Engineer: The target is an AMP-binding enzyme C-terminal domain-containing protein from Mycobacterium.

Target sequence: MIVRGGFKIAPETVVRVLRGHEAVADAAVAGIPDQRLGQIPVAGVELRAGASTTPDKLREHCRSTLTPYEVPAEIYIVDKLPRGAALKIDRRQLIAMLESRRKEPRCARRNMSGNH

Starting antibody Fv, numbered sequentially along each chain: VH: EVQLVESGGGLVQPGGSLRLSCAASGYTDDIGAVHWVRQAPGKGLEWIGGIDTDVDFAIFSPKFKGRFTISADTSKNTAYLQMNSLRAEDTAVYYCARVSNTGGFAYWGQGTLVTVSS VL: DIQMTQSPSSLSASVGDRVTITCRASSSIDDDSLHWYQQKPGKAPKLLIYSASNLQSGVPSRFSGSRSGTDFTLTISSLQPEDFATYYCQQNDNLYTFGQGTKVEIK

Predicted complex (target, then binder):
Amino acid sequence: MIVRGGFKIAPETVVRVLRGHEAVADAAVAGIPDQRLGQIPVAGVELRAGASTTPDKLREHCRSTLTPYEVPAEIYIVDKLPRGAALKIDRRQLIAMLESRRKEPRCARRNMSGNH
Amino acid sequence: EVQLVESGGGLVQPGGSLRLSCAASGYTDDIGAVHWVRQAPGKGLEWIGGIDTDVDFAIFSPKFKGRFTISADTSKNTAYLQMNSLRAEDTAVYYCARVSNTGGFAYWGQGTLVTVSS
Amino acid sequence: DIQMTQSPSSLSASVGDRVTITCRASSSIDDDSLHWYQQKPGKAPKLLIYSASNLQSGVPSRFSGSRSGTDFTLTISSLQPEDFATYYCQQNDNLYTFGQGTKVEIK
Repeated sequence: MIVRGGFKIAPETVVRVLRGHEAVADAAVAGIPDQRLGQIPVAGVELRAGASTTPDKLREHCRSTLTPYEVPAEIYIVDKLPRGAALKIDRRQLIAMLESRRKEPRCARRNMSGNH
Repeated sequence: EVQLVESGGGLVQPGGSLRLSCAASGYTDDIGAVHWVRQAPGKGLEWIGGIDTDVDFAIFSPKFKGRFTISADTSKNTAYLQMNSLRAEDTAVYYCARVSNTGGFAYWGQGTLVTVSS
Repeated sequence: DIQMTQSPSSLSASVGDRVTITCRASSSIDDDSLHWYQQKPGKAPKLLIYSASNLQSGVPSRFSGSRSGTDFTLTISSLQPEDFATYYCQQNDNLYTFGQGTKVEIK
């Protein structure tokens, strides 16, 4: 269970909605610590072979079905979700991966401008 | 560091209205989500409702639906509790509170007193 | 609508006593949805125990929480003078509901 600002979110409900998107092969959702809200829902998504979409389109898909606070605050399209024994999603590795992705500046000016 | 400060309490006549404010401060910590909890003199704690300011979505205890509304102004880092058609039984200390990642109300303001009396 | 019933409503105990407060849910709730608070007169509530049994940071280890079915228990293993307060349980499994409170007086 993820608690976003006191609003409870079932991760499996969010995963089910994400997997309903035609481009999505698999999805995983975790509560990530947030200074303002306590936790926020963050998703990692594997795409089907040859499929293309964006995090924004996936969030829009979620808005059509989920309540506003259930929509993932952030979605990361990844090559492979972390799996442990029995090929189940490894929750600890998932959180570590998502936290690492959140620290990477997307379209950061430093990376686009080259070396300073 | 999160600090919450309620304001706007005072004396109001029955049938009146009052708007309470809950201001949050901190460089890395905009208001986020805020809950309102009240406590009548000598009584227990009672949850009123809460708002997630990122998605502008509020939930309420069924008891308060229709009389109270919760809103926020993120540019002022402040949440509001608008109370209408006030009655004597609405006399209470009103707290704002925030949930930590542990799920409980870990952060509370000091409360503001609302007295509804003729 | 989940009601939380605390027992006892008040108690008196001596410094060093073991104190137990029970909170019963009107229907089944998850462990991660039950929290305990301490409130001293004129002060805001303070979170003691989250998710039934986890100690909030800065809370003395003499406080503990446990569960049996729909009954949740707050225990103070050795009551101290500063533990004079009212204690509340609170659920957030479905909306938010507080117990009516338990006043602990030290004699």

Analyst: All structures and binding changes here are computed predictions, not measurements.

Engineer: Is binding to the target enhanced by the heavy-chain D54L+F57R variant?

Analyst: No, predicted binding is greatly diminished. Both positions lie in CDR-H2, where D54 forms salt bridges with target R4 and R36 and touches L37, while F57 rests against target P68 and Y69. Leucine cannot pair with those charges, and arginine brings a positive charge to a ring-packing site. Either could hurt, but the variant has no reliable modelled placement to inspect. The starting design remains the current lead.

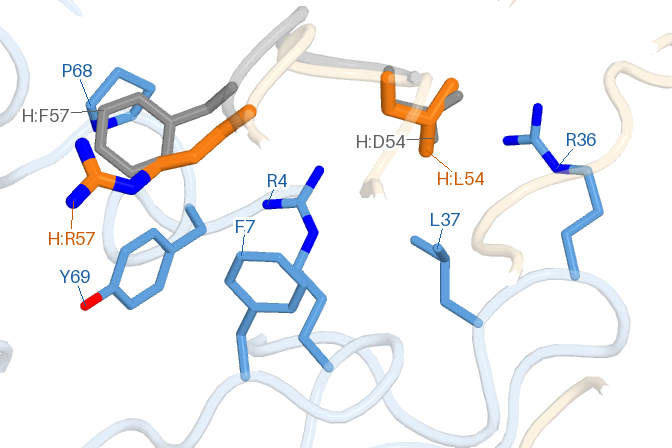
Heavy-chain D54L+F57R near target R4, R36, P68 and Y69, with old side chains gray, new ones orange and target residues blue. These views use one predicted model apiece and draw its polar contacts as dashes; the discussion ignores those that don't recur across predictions.

Engineer: Is heavy-chain A33P+D54G a gain-of-affinity replacement pair?

Analyst: No, it sharply reduces predicted affinity and is dropped. In the current lead, the small CDR-H1 residue A33 fits against target G5. Proline could distort that loop, while glycine at heavy-chain 54 removes the acid serving target R4 and R36. The new contacts cannot be modelled with confidence. Both variants lacking D54 fare badly, which suggests its charge matters, although neither changes it alone.

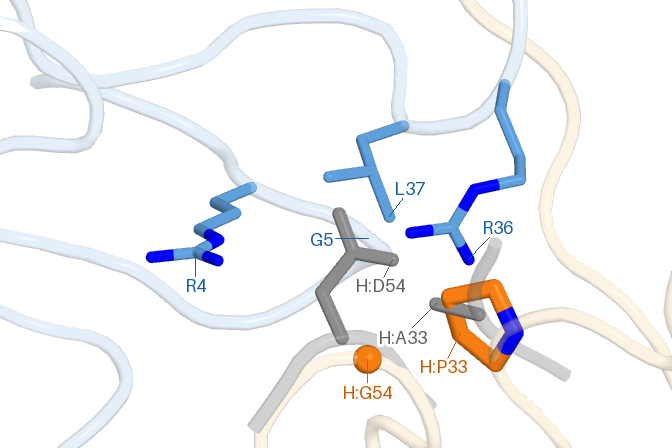
Heavy-chain A33P+D54G with target R4, G5, R36 and L37.

Engineer: What consequence does heavy-chain D29R+N101D have for binding?

Analyst: Essentially none is predicted, so the current lead stands. In CDR-H1, D29 only grazes target Q35, and arginine there only grazes target R36. In CDR-H3, aspartate keeps N101's packing against target G38 but loses its backbone hydrogen bond to target Q39. Position 29 may be too peripheral for a charge reversal to matter.

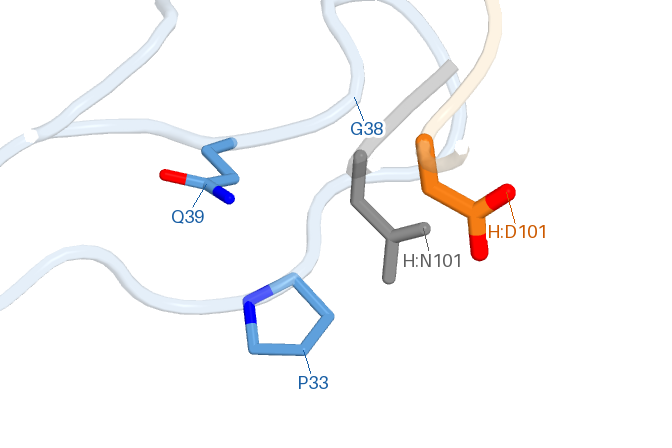
Heavy-chain N101D with target P33, G38 and Q39.

Engineer: How does heavy-chain D29H + light-chain S33Y bind compared with the current lead?

Analyst: It is expected to bind about equally and is not kept. Heavy-chain H29 merely brushes target R36. In CDR-L1, S33 hydrogen-bonds to target K8, whereas tyrosine lies against target M1 and K8. Light-chain D32 loses its salt bridge to that lysine, and light-chain D93 gains a backbone hydrogen bond to it. The gains and losses may roughly cancel.

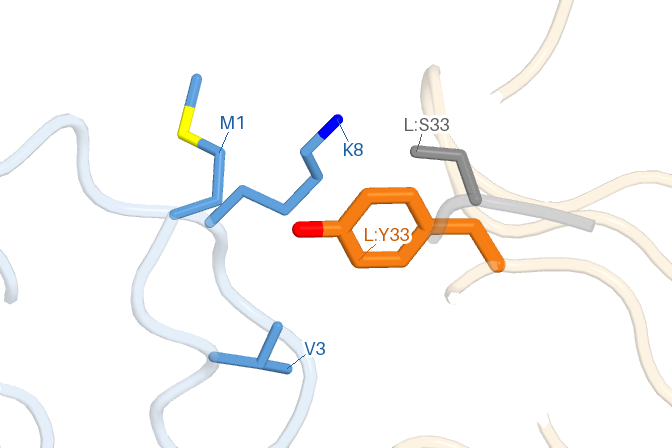
Light-chain S33Y with target M1, V3 and K8.

Engineer: What does heavy-chain V99T+N101S do to affinity?

Analyst: It raises predicted affinity, and this variant becomes the current lead. In CDR-H3, V99 packs against target G5 and G6. Threonine is similar in size, stays against G6 and adds a hydrogen bond to its backbone. Glycine leaves its backbone accessible, so a small polar partner makes chemical sense.

Heavy-chain S101 still meets target G38, though the backbone bond to target Q39 is absent here, and heavy-chain D30 stops packing against target R36. The threonine bond is a plausible source of the gain, but the two replacements are not separated.

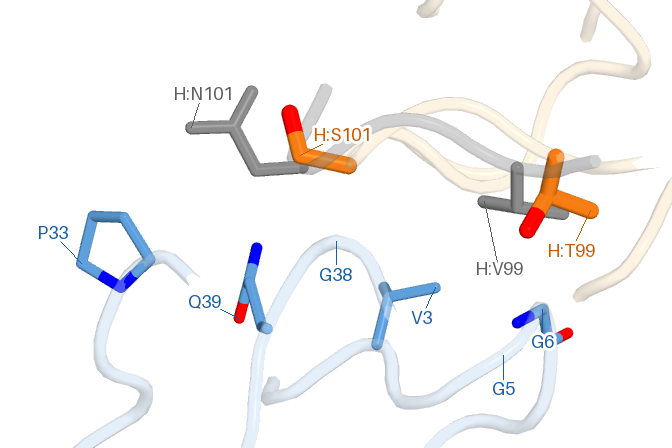
Heavy-chain V99T+N101S with target G5, G6, G38 and Q39.

Engineer: Would it be true to say that heavy-chain T102V impairs recognition of the target?

Analyst: Not true; predicted recognition stays steady. This CDR-H3 threonine only skims target V3, and valine makes no lasting target contact. Exchanging a hydroxyl for a methyl seems to matter little at this edge, and the current lead keeps T102.

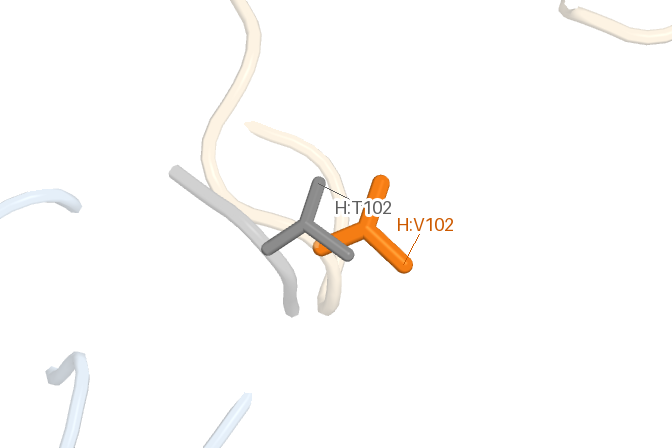
Heavy-chain T102V, with no target residue near enough to be drawn.

Engineer: Does heavy-chain D30G enhance binding?

Analyst: Yes, predicted binding is enhanced, and G30 joins the current lead. In CDR-H1, D30 hydrogen-bonds to target R36 through its backbone, while glycine hardly reaches that arginine. The contacts therefore do not explain the gain. Glycine may let the loop adopt a shape that a side chain hinders, but that is an inference.

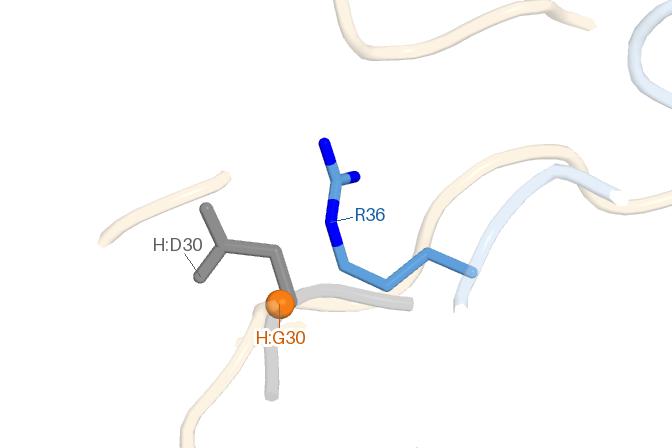
Heavy-chain D30G beside target R36.

Engineer: Is affinity gained with heavy-chain I31E+F57I?

Analyst: No, computed affinity falls steeply, and the pair is discarded. I31 in CDR-H1 makes only glancing contact with target R36, while heavy-chain F57 lies against target P68 and Y69. Isoleucine is hydrophobic too, but lacks the flat aromatic face that suits proline and tyrosine rings. Both variants lacking F57 suffer, consistent with a need for that ring. However, glutamate at 31 could also disturb its loop, and no dependable structure emerges to settle the matter.

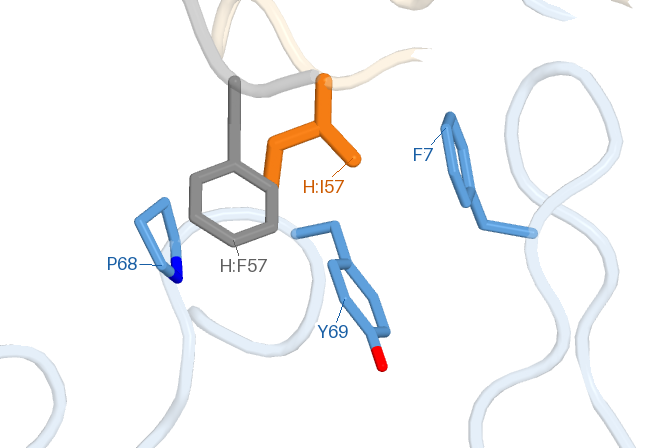
Heavy-chain F57I with target F7, P68 and Y69.

Engineer: What follows for binding from heavy-chain T102V + light-chain Y96F?

Analyst: Binding is predicted to become stronger, and both replacements enter the current lead. In CDR-L3, Y96 touches target G6 and hydrogen-bonds to its backbone. Phenylalanine gives up that bond but packs against both G6 and target F7. Light-chain N92 now bonds to the G6 backbone, heavy-chain framework W47 reaches target F7, and heavy-chain D54 gains contact with target L37.

Heavy-chain 102 only skims target V3 either way. Since T102V alone is neutral on an earlier lead, Y96F is the likelier contributor, perhaps allowing closer aromatic packing while a neighbour takes over its hydrogen bond.

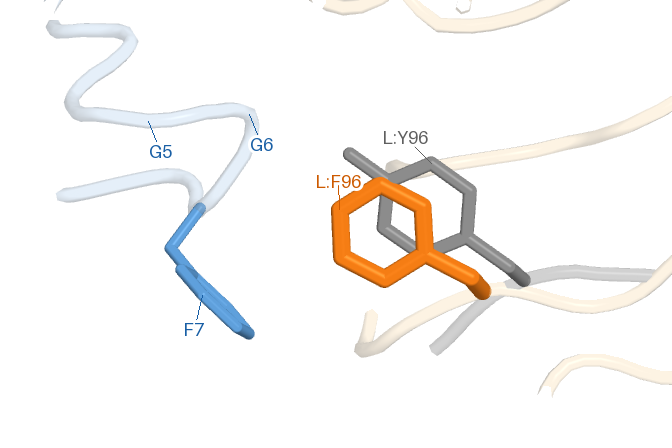
Light-chain Y96F with target G5, G6 and F7.

Engineer: Describe how the heavy-chain G30A+G32S variant binds compared with the current lead.

Analyst: It binds more weakly in the prediction, so both CDR-H1 glycines stay. G30 sits at the fringe of target R36, and G32 at the fringe of target R36 and L37. Alanine gains a backbone hydrogen bond to R36, while serine bonds to R36's backbone and packs against both target residues.

However, heavy-chain D29 loses its backbone bond to target R36, and heavy-chain D54 loses contact with target L37. Even small side chains may shift this loop unfavorably, so new local contacts need not mean a better interface.

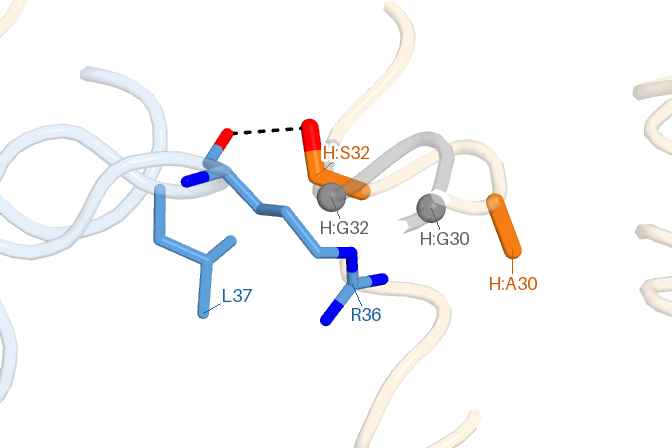
Heavy-chain G30A+G32S with target R36 and L37.

Engineer: What does heavy-chain V34I do to affinity?

Analyst: Nothing meaningful; predicted affinity holds steady. Neither valine nor isoleucine at this CDR-H1 position stays in contact with the target, so the extra carbon apparently has little to offer. The current lead retains V34.

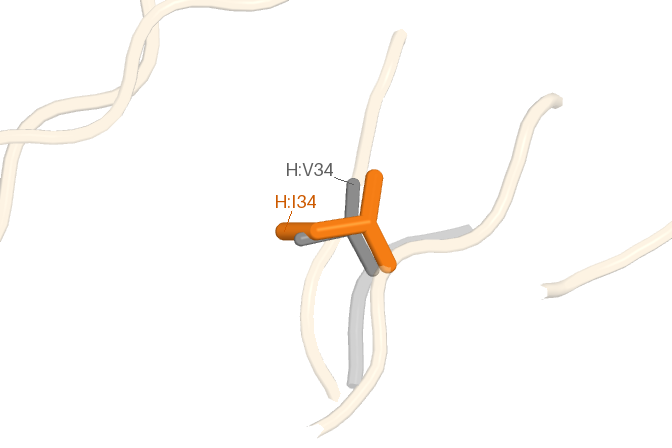
Heavy-chain V34I, with no target residue within drawing range.

Engineer: Heavy-chain D29Y+S100P would impair recognition of the target. True?

Analyst: Not true; modelled recognition is about the same, and the current lead is unchanged. Heavy-chain D29 packs against target R36 and bonds to it through its backbone, whereas tyrosine only brushes it. In CDR-H3, S100 has no persistent contact, but proline makes a backbone-to-backbone hydrogen bond with target G38.

Heavy-chain V102 gains packing against target V3 and Q39. Meanwhile, heavy-chain T99 loses its bond and packing with target G6, and heavy-chain R98 loses its bond to the backbone of target Q35. The loop seems to trade one set of contacts for another.

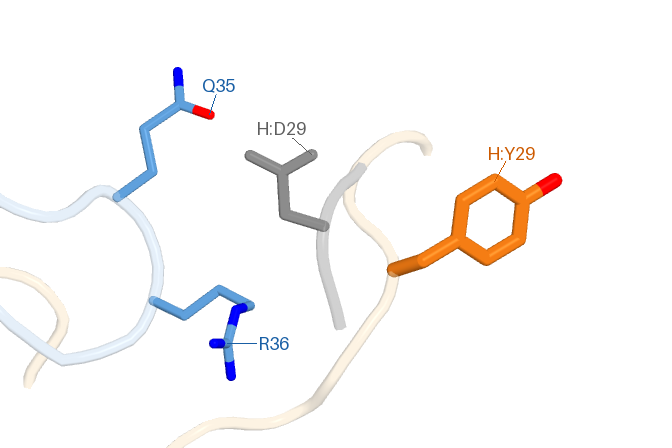
Heavy-chain D29Y with target Q35 and R36.

Engineer: Is binding enhanced by heavy-chain D29Y + light-chain N54T?

Analyst: No, it is essentially unaltered in the prediction, and neither is carried forward. Heavy-chain Y29 hydrogen-bonds to target Q35 and packs against Q35 and R36, but lacks D29's backbone bond to R36, possibly an even exchange. Light-chain 54, in CDR-L2, makes no regular target contact as either asparagine or threonine.

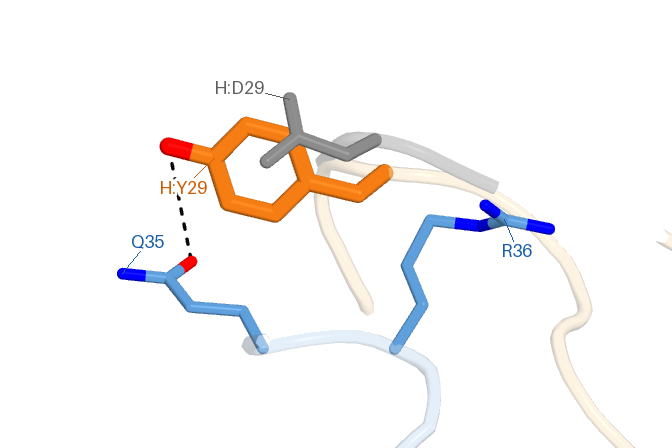
Heavy-chain D29Y beside target Q35 and R36.

Engineer: Is heavy-chain G30N+T99V a gain-of-affinity pair?

Analyst: No, it reduces predicted affinity and is set aside. Heavy-chain N30 packs against target R36, which glycine only grazes. Heavy-chain V99 preserves threonine's packing against target G5 and G6 but has no hydroxyl to bond to the G6 backbone. Heavy-chain D29 also loses its backbone bond to target R36, and heavy-chain R98 its bond to target Q35's backbone. This fits a preference for glycine at 30 and threonine at 99, without showing how the loss divides between them.

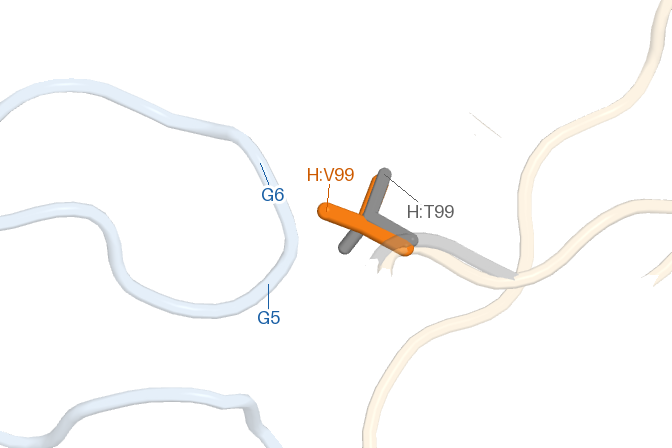
Heavy-chain T99V with target G5 and G6, the old binder overlaid on the new pose.

Engineer: What consequence does heavy-chain D29Y alone have for binding?

Analyst: None of note; predicted binding is unchanged, and D29 stays. Tyrosine lies against target Q35 and R36, but the backbone bond to R36 disappears, as does heavy-chain R98's bond to the Q35 backbone. Broader packing may simply offset the lost bonds.

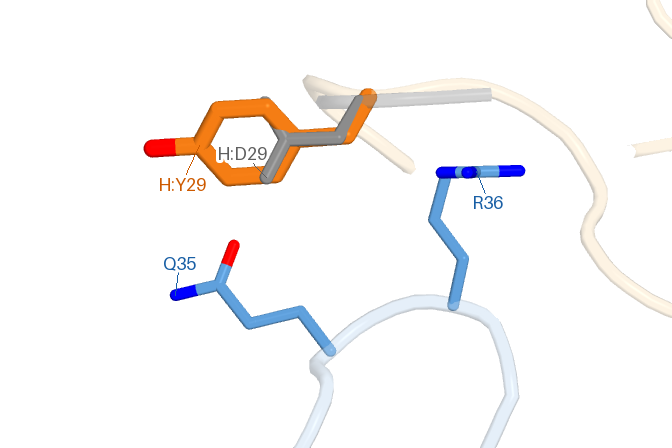
Heavy-chain D29Y alongside target Q35 and R36.

Engineer: Which design is best overall?

Analyst: The current lead, carrying heavy-chain D30G+V99T+N101S+T102V and light-chain Y96F. It is predicted to bind far better than the starting design, with a confidently modelled interface.

Its sequence is: VH: EVQLVESGGGLVQPGGSLRLSCAASGYTDGIGAVHWVRQAPGKGLEWIGGIDTDVDFAIFSPKFKGRFTISADTSKNTAYLQMNSLRAEDTAVYYCARTSSVGGFAYWGQGTLVTVSS VL: DIQMTQSPSSLSASVGDRVTITCRASSSIDDDSLHWYQQKPGKAPKLLIYSASNLQSGVPSRFSGSRSGTDFTLTISSLQPEDFATYYCQQNDNLFTFGQGTKVEIK

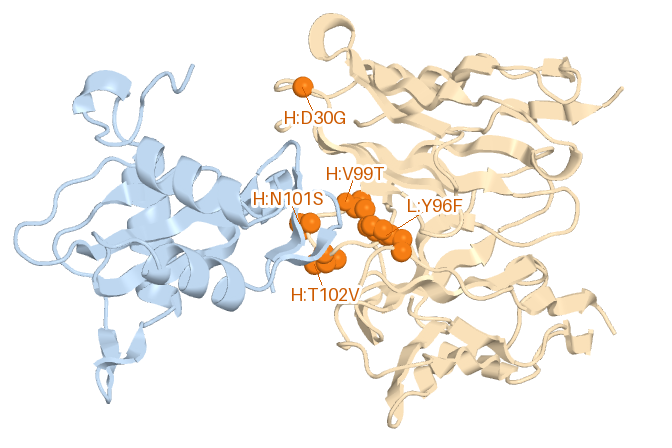
The whole final complex, with the target pale blue, the binder pale orange and side chains that differ from the start as orange spheres.

Engineer: What does this target want from a binder?

Analyst: The predictions favor small side chains and hydrogen-bond partners around target G5 and G6, supplied by heavy-chain A33, H35 and T99 and light-chain N92. They favor aromatic and hydrophobic packing around target F7, from light-chain F96 and heavy-chain H35, W47 and I59, and against target P68 and Y69, notably from heavy-chain F57.

Acids meet the target's positive charges: heavy-chain D52 pairs with R4, heavy-chain D54 with R36, and light-chain D32 with K8. Heavy-chain R98 holds the backbone of target Q35 and R36, while heavy-chain S101 meets target G38 and Q39, regaining the backbone bond to Q39 in the final model.

The predictions favor glycine at heavy-chain 30 and probably 32. They caution against replacing heavy-chain D54 or F57, removing T99's hydroxyl, or introducing P33 or E31 in that chain, though these warnings all come from paired replacements. Heavy-chain 29, 34 and 102 and light-chain 54 appear tolerant of the replacements tried, with little to gain there.